# Mutational analysis of a minibinder against an F420-dependent oxidoreductase

The target is a bacterial TIGR03668 family PPOX class F420-dependent oxidoreductase.

Target sequence: MGPRPPRAEALTGHPSQVTVSGELQAFIARHRVARLATAAPDGRPHVIPICFAFDGRAFYFALDDKPKQVDPRRLRRVRNIEANPQVALVIDEYHEDWGRLGYVLIQGVAAILEEGGEQEAALRLLEARYPQYQQMELVRRRRPVVRITPTHVRAWGATGP

Starting binder sequence: RDIEKLKKMHEEYVSQYKDEVTEEEVKESLKLLLIIAELEPKMSDEEVFEFFKVMFIQFYLNI

This is the structural model for those sequences.
């Protein structure tokens, strides 16, 4: 018998949302960088590091505000997410003592937020977490934000305190 | 903190992306690196630069 999908029915809220346990939230909160996987329209995988914030319901990271003189949807990250909003994040800790290894895999749905209250709130969260972002003025410059709403969360190894 | 070392690392790293960033973006990214260096005094120069690269990729490269 192959592995079953996660117990989505045990999470009776919105169909695409899951709850991240408090212990996993603590693991996530002590890491600044996640590895984001997206796919191009032809299925080609693409993986980059991101600095993120997590508010317990969604992950957020900021995009640049380069001029959109041709088509704002032509940015590679934006094109990938628009073609396939299914994304994944990995957050891990490597230790030479392999008994201490741990990681969290988050699968989720990405959306681009270019305006509105959620976009502003996400930027304020990012500025609160990263003083560097305050000096870059993410809120004042209204930087676009990617929201990633988890649909599956799996953890392995030493992800506790 | 060896600021001249960090500036040299910046120039070497960013030059490989000269066709993907403007001269103004190069200048802005140097300011970002120096901001990280100031705000993260417990990080080594190498750790500061690795953190800078994450932000550089996220904000300045269309990859």
């Amino acid at each position: 018998m192959g592995p079953r999908p996660p117990r989505a029915e045990a999470l009776t809220g919105h169909p695409s949302q899951v709850t991240v346990s408090g212990e996993l939230q603590a693991f996530i909160a002590r890491h600044r960088v996640a590895r984001l996987a997206t796919a191009a329209p032809d299925g080609r995988p693409h993986v980059i590091p991101i600095c993120f914030a997590f508010d317990g319901r969604a992950f957020y990271f900021a995009l640049d505000d380069k001029p959109k003189q041709v088509d704002p949807r032509r940015l590679r990250r934006v094109r990938n997410i628009e073609a396939n909003p299914q994304v994944a994040l990995v957050i891990d800790e490597y230790h030479e003592d392999w008994g201490r290894l741990g990681y969290v895999l988050i699968q989720g749905v990405a959306a681009i937020l270019e305006e509105g209250g959620e976009q502003e709130a996400a930027l304020r969260l990012l500025e609160a977490r990263y003083p560097q972002y305050q000096q870059m003025e993410l809120v004042r410059r209204r930087r676009p934000v990617v929201r990633i709403t988890p649909t599956h969360v799996r953890a392995w190894g030493a992800t506790g305190p | 903190r060896d600021i001249e070392k960090l500036k040299k690392m910046h120039e070497e790293y960013v030059s490989q992306y000269k066709d993907e960033v403007t001269e103004e973006e190069v200048k802005e990214s140097l300011k970002l690196l120096l901001i990280i260096a100031e705000l993260e005094p417990k990080m080594s120069d190498e750790e500061v630069f690795e953190f800078f690269k994450v932000m550089f990729i996220q904000f300045y490269l269309n990859i």

Nothing here is measured experimentally: all structures and effects on binding are computed predictions.

## 1. Binder positions 39 and 57

Mutating Leu39 to Thr and Ile57 to Asp leaves the candidate about level with the starting design, which remains the running best. Thr39 keeps leucine's contact with target Pro131 and adds a hydrogen bond to target Gln132. Asp57 gives up hydrophobic packing against target Ile48 and Pro49, and the binder's tail loses hydrogen bonds to target Arg76 and Arg77. A gain and a loss may be cancelling.

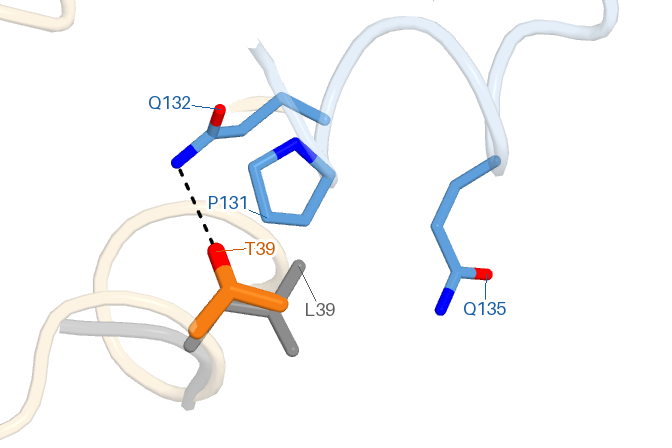
Leu39 to Thr, with the old side chain in gray, the new one in orange, and target Pro131, Gln132 and Gln135 in blue. Each close-up shows one of several predicted models, with close polar atoms joined by dashes; some don't hold up in repeat predictions, and the text doesn't count them.

## 2. Binder position 25

Glu25 to Gln makes no appreciable difference to the prediction and is not kept. The neutral amide cannot reproduce the salt bridge from helix 2 to target Lys66. That pairing therefore seems dispensable, although the candidate's placement is uncertain.

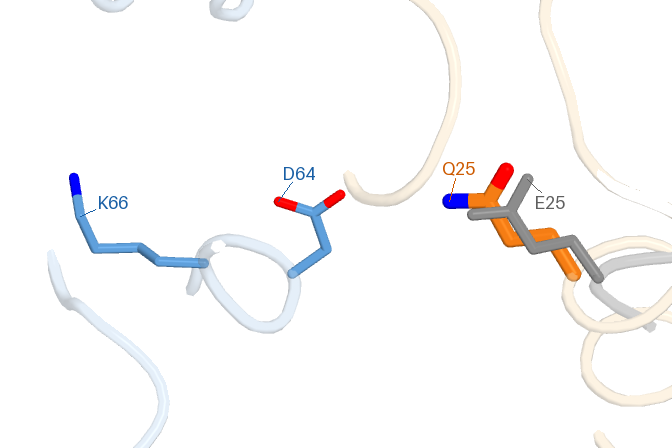
Glu25 to Gln, with target Asp64 and Lys66.

## 3. Binder positions 35 and 39

With Ile35 to Tyr and Leu39 to Ile, the candidate comes out behind. The original helix 2 residues together cover target Pro131, Gln132 and Gln135. A bulky ring or altered branching may fit this patch poorly, but there is no reliable modelled complex to tell which.

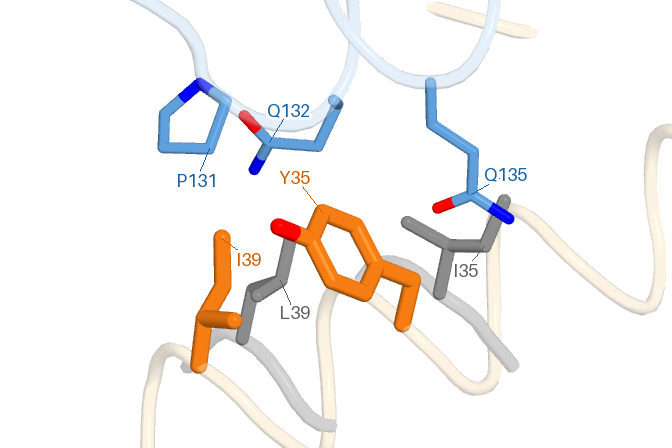
Ile35 to Tyr and Leu39 to Ile, beside target Pro131, Gln132 and Gln135.

## 4. Binder positions 59 and 61

Phe59 to Leu, paired with Leu61 to Phe, falls behind in the prediction and has no well-defined orientation. Phe59, on helix 3, ordinarily nestles among target residues including Ala62, Tyr133 and Met136, a space leucine may underfill. Leu61 bonds to target Arg77 through its backbone, which a larger side chain could displace.

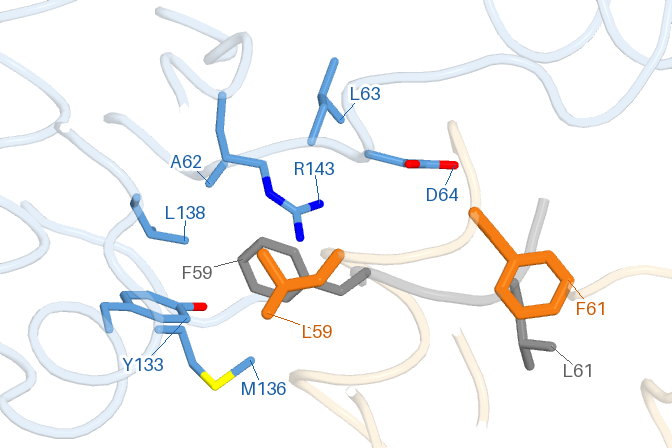
Phe59 to Leu and Leu61 to Phe, with target Ala62, Tyr133 and Met136.

## 5. Binder positions 39 and 58

The prediction puts Leu39 to Glu with Gln58 to Phe behind the running best. Gln58, on helix 3, hydrogen-bonds to the target backbone at Cys51 and Ala62, which a phenyl ring cannot do. Glu39 would also bring charge beside target Pro131. The new contacts are unresolved, and either mutation could be responsible.

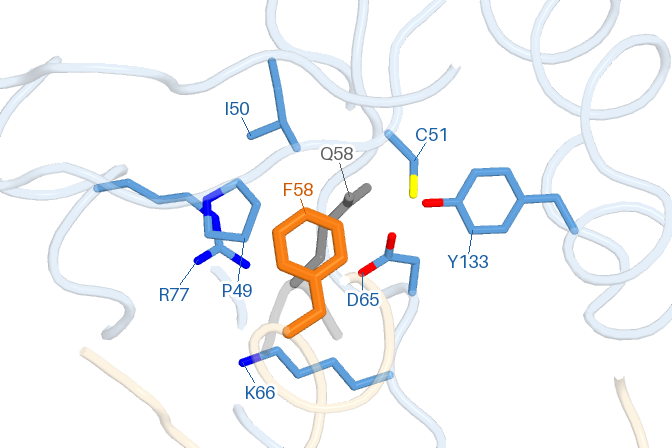
Gln58 to Phe, near target Pro49, Ile50 and Cys51.

## 6. Binder positions 20 and 39

Combining Glu20 to Trp with Leu39 to Gln also comes out behind, with no dependable placement. Loop residue Glu20 has no stable target contact to lose, whereas Leu39 rests against target Pro131 and Gln132. A long polar side chain may suit that spot less well, though the tryptophan could contribute too.

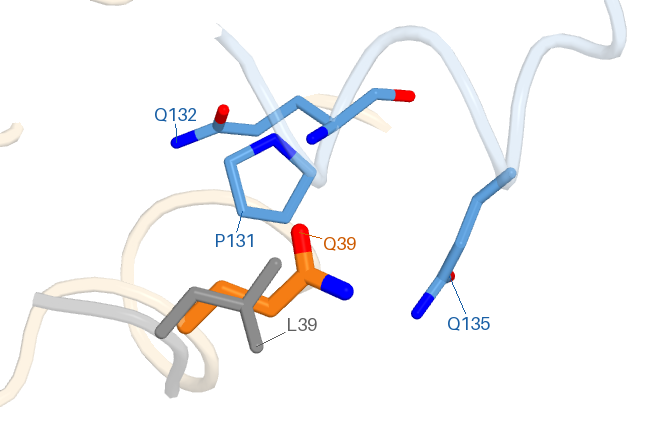
Leu39 to Gln, with target Pro131, Gln132 and Gln135.

## 7. Binder position 58

On its own, Gln58 to Leu sets the candidate behind and leaves its docking uncertain. Leucine could in principle still lie against target Ile50 and Phe61, but its side chain cannot hydrogen-bond to the backbone of target Cys51 and Ala62. The amide probably matters because backbone groups shielded from water need polar partners.

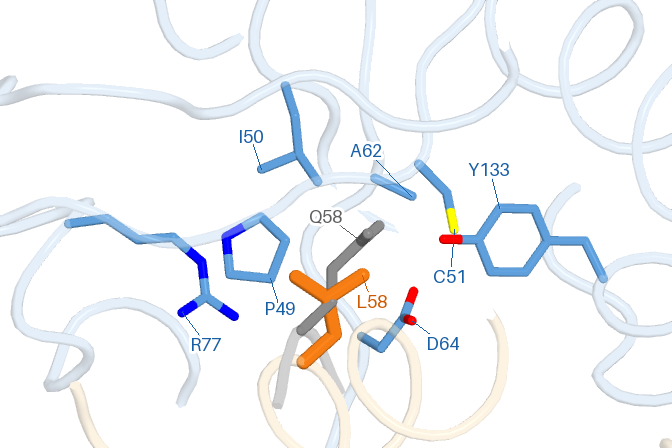
Gln58 to Leu, among target Ile50, Cys51 and Ala62.

## 8. Binder positions 60 and 63

Tyr60 to Phe with Ile63 to Glu finishes roughly even and is not carried forward. Both original residues only graze the target. Phe60 makes no lasting contact, while Glu63 hydrogen-bonds to target His46 and pairs backbone to backbone with target Arg76 and Arg77. Binder Leu61 loses its bond to that same Arg77, so the tail appears to trade one arrangement for another.

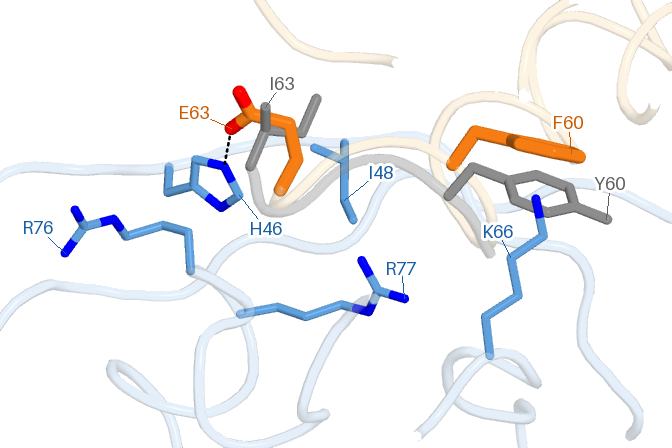
Ile63 to Glu and Tyr60 to Phe, with target His46, Lys66, Arg76 and Arg77.

## 9. Binder positions 40 and 61

A candidate carrying Glu40 to Val and Leu61 to Ala ends up behind and cannot be positioned reliably. Glu40, in the loop after helix 2, forms a salt bridge with target Arg32 and a hydrogen bond with target Gln132. Valine's side chain offers neither, a plausible cost that cannot be separated from the shortening of Leu61.

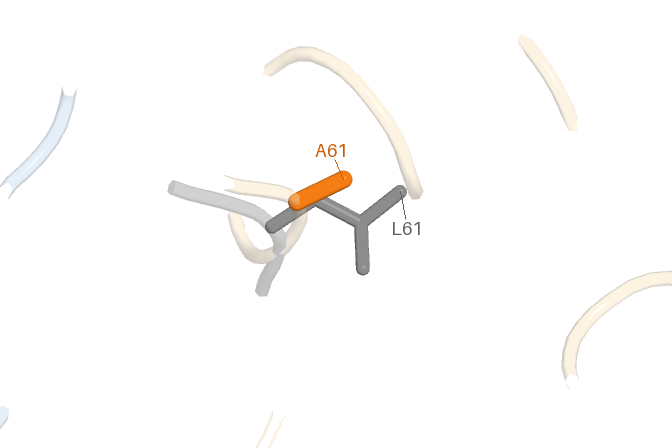
Leu61 to Ala, with no target residue near enough to draw.

## 10. Binder position 39

Leu39 to Thr alone comes out ahead in the prediction and becomes the running best. Threonine's compact mix of methyl and hydroxyl seems to suit this site, touching target Pro131 while hydrogen-bonding to target Gln132. The gain survives the loss of contacts with target Lys66 and Arg143. It also implies that Asp57 offsets this benefit in the first candidate.

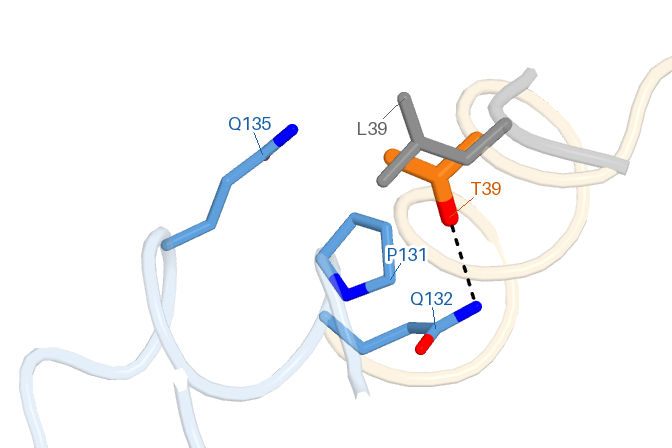
Leu39 to Thr, beside target Pro131, Gln132 and Gln135.

## 11. Binder positions 55 and 57

Met55 to Lys together with Ile57 to His lands far behind, without a trustworthy complex. In the running best, Met55 lies against target Cys51, Gln132 and Tyr133, and Ile57 against target Ile48 and Pro49. Burying charged or polar groups on this largely nonpolar surface is probably costly, though each mutation's share is unknown.

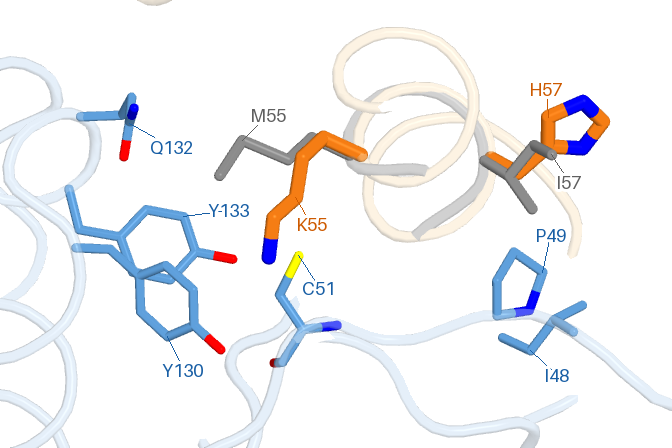
Met55 to Lys and Ile57 to His, overlaid on the earlier design's pose, with target Ile48, Pro49, Cys51 and Tyr133.

## 12. Binder positions 25 and 60

Glu25 to Asp and Tyr60 to Phe leave the candidate behind. Glu25 sits near the like-charged target Asp64, whereas the shorter Asp25 just brushes target Lys66. Neither ring at position 60 engages the target steadily, and binder Val54 gains contact with target Cys51. These contacts do not explain the decline.

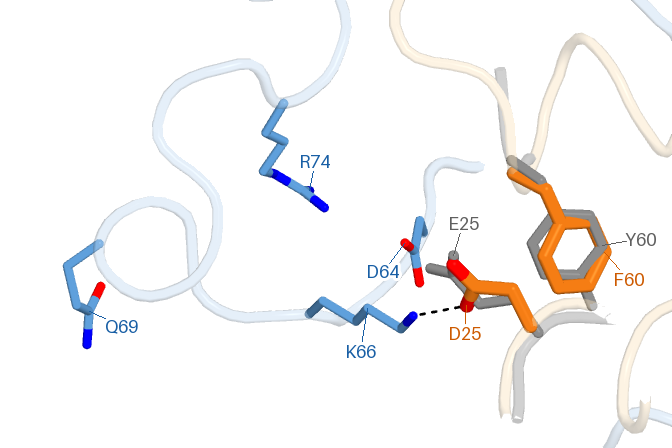
Glu25 to Asp and Tyr60 to Phe, with target Asp64 and Lys66.

## 13. Binder positions 59 and 62

Phe59 to His with Asn62 to Pro moves ahead, and both mutations join the running best. Histidine retains ring packing against target Tyr133 and Met136 and adds a hydrogen bond to that tyrosine. Pro62 gives up asparagine's bonds to the target backbone from Arg74 to Arg76. The new bond, a stiffer tail, or both may outweigh that loss.

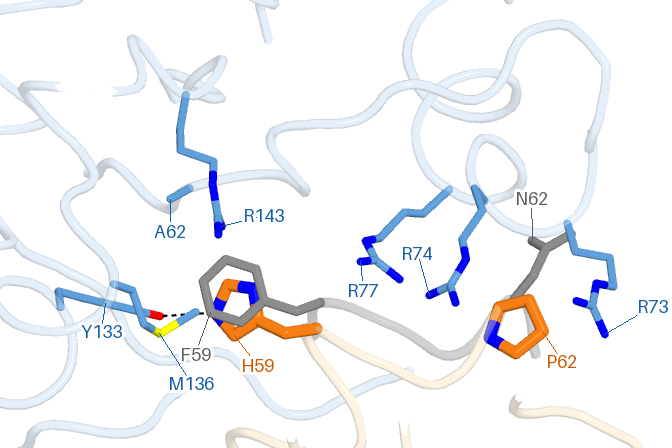
Phe59 to His and Asn62 to Pro, with target Arg74, Tyr133 and Met136.

## 14. Binder positions 35 and 39

When Ile35 to Thr accompanies the reversion of Thr39 to Leu, the candidate drops behind. Thr35 scarcely reaches target Gln132 and Gln135, which isoleucine covers, and Leu39 forfeits the hydrogen bond to target Gln132. The reversion undoes an established predicted gain, and the thinner packing may add to the cost.

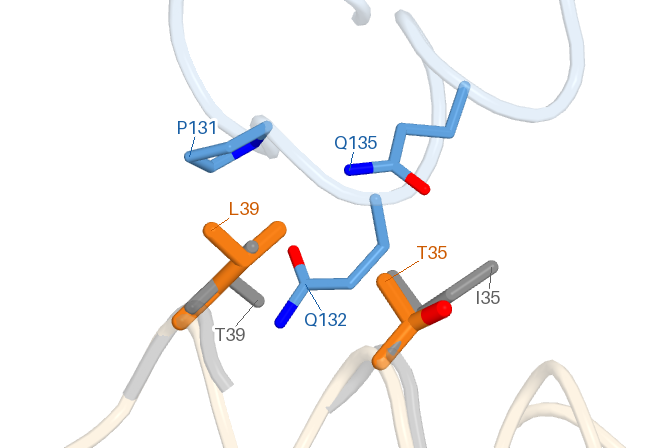
Thr39 to Leu and Ile35 to Thr, beside target Pro131, Gln132 and Gln135.

## 15. Binder positions 20 and 55

The prediction places Glu20 to Gln with Met55 to Leu ahead, giving a new running best. Position 20 still has no stable target partner. Leu55 keeps methionine's contacts with target Cys51 and Tyr133 but not Gln132, and binder Met43 now meets target Arg32. The less flexible leucine may settle more readily, although its effect is not isolated.

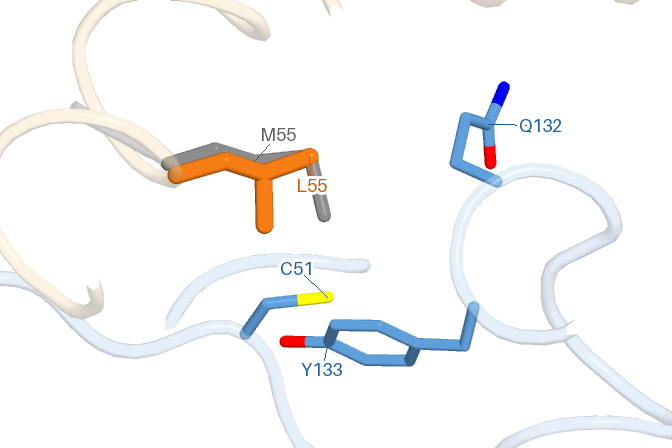
Met55 to Leu, with target Cys51, Gln132 and Tyr133.

## 16. Binder position 38

Glu38 to Lys comes out behind. Neither side chain at this helix 2 position touches the target consistently, so contacts offer no explanation. The charge reversal might act through longer-range electrostatics or the binder's own fold.

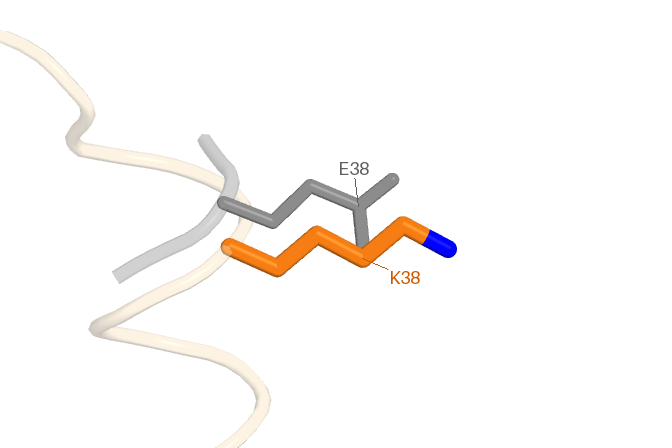
Glu38 to Lys, with no target residue within drawing distance.

## 17. Binder positions 22 and 63

Pairing Thr22 to Arg with Ile63 to Glu puts the candidate behind. Arg22, in a loop, only skims target Lys68. Glu63 exchanges a backbone hydrogen bond to target Arg77 for contacts with target Leu75 and Arg76. Binder Val54 and His59 meanwhile lose contact with target Ile50 and Ala62, respectively, suggesting that the rearranged tail may unsettle helix 3.

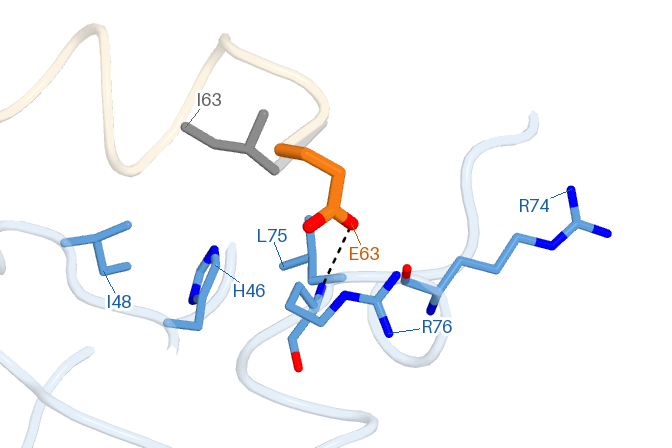
Ile63 to Glu, near target His46, Leu75 and Arg76.

## 18. Binder positions 40 and 59

Glu40 to Asn plus His59 to Phe falls far behind, with no convincing placement. Asparagine lacks the charge to pair with target Arg32, and phenylalanine cannot make histidine's hydrogen bond to target Tyr133. Earlier designs dock with Phe59, which points tentatively to the loss of Glu40, but both may matter.

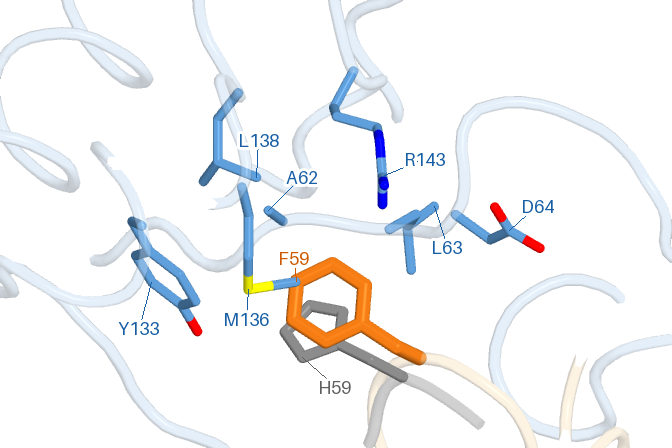
His59 to Phe, among target Ala62, Tyr133 and Met136.

## 19. Binder positions 3 and 22

With Ile3 to Glu and Thr22 to Arg, the candidate comes out ahead and becomes the running best. Neither position holds a lasting target contact before or after, so the interface does not account for the gain. Glutamate near the start of helix 1 may stabilize that helix. The result also casts more suspicion on Glu63 than on Arg22 in candidate 17.

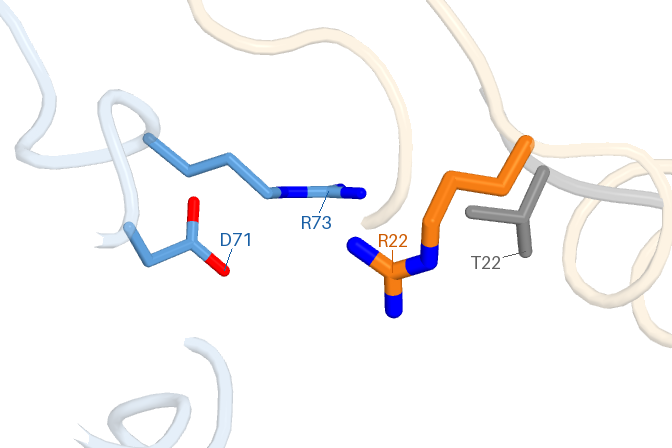
Thr22 to Arg, with target Asp71 and Arg73.

## The resulting design and the target's preferences

Candidate 19 is the overall best, far ahead of the starting design in the prediction and with a confidently modelled interface. It carries Ile3 to Glu, Glu20 to Gln, Thr22 to Arg, Leu39 to Thr, Met55 to Leu, Phe59 to His and Asn62 to Pro.

Final binder sequence: RDEEKLKKMHEEYVSQYKDQVREEEVKESLKLLLIIAETEPKMSDEEVFEFFKVLFIQHYLPI

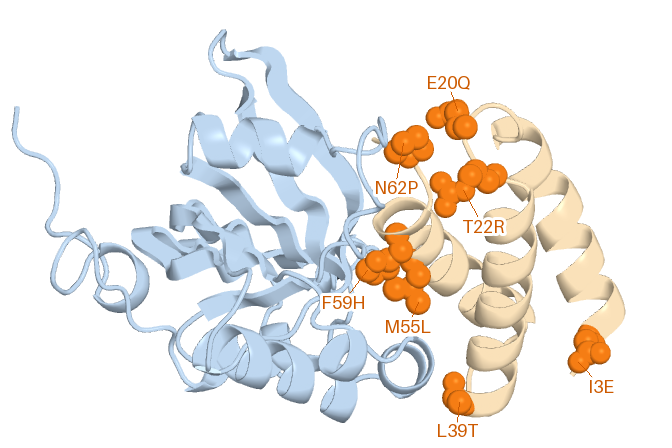
The whole final complex, with the target in pale blue, the binder in pale orange, and side chains that differ from the start as orange spheres.

On helix 3, the predictions favor a hydrophobic face, with binder Phe51, Val54, Leu55 and Ile57 covering target Val33, Pro49 to Cys51, Tyr130 and Tyr133. Polar groups are favored there when they have partners: Gln58 for the backbone of target Cys51 and Ala62, and His59, introduced alongside Pro62, for target Tyr133.

Around helix 2, they favor aliphatic residues at binder positions 32, 35 and 36 against target Gln132, a small hydrogen-bonding threonine at 39, and glutamate at 40 opposite target Arg32. Of these preferences, only Thr39 and Gln58 rest on single mutations.

The predictions argue against a hydrophobic replacement for Gln58 and against lysine at 38. Less certainly, because the mutations come in pairs, they disfavor removing the charge at 40, placing tyrosine or threonine at 35, and putting charged or polar side chains at 55 and 57.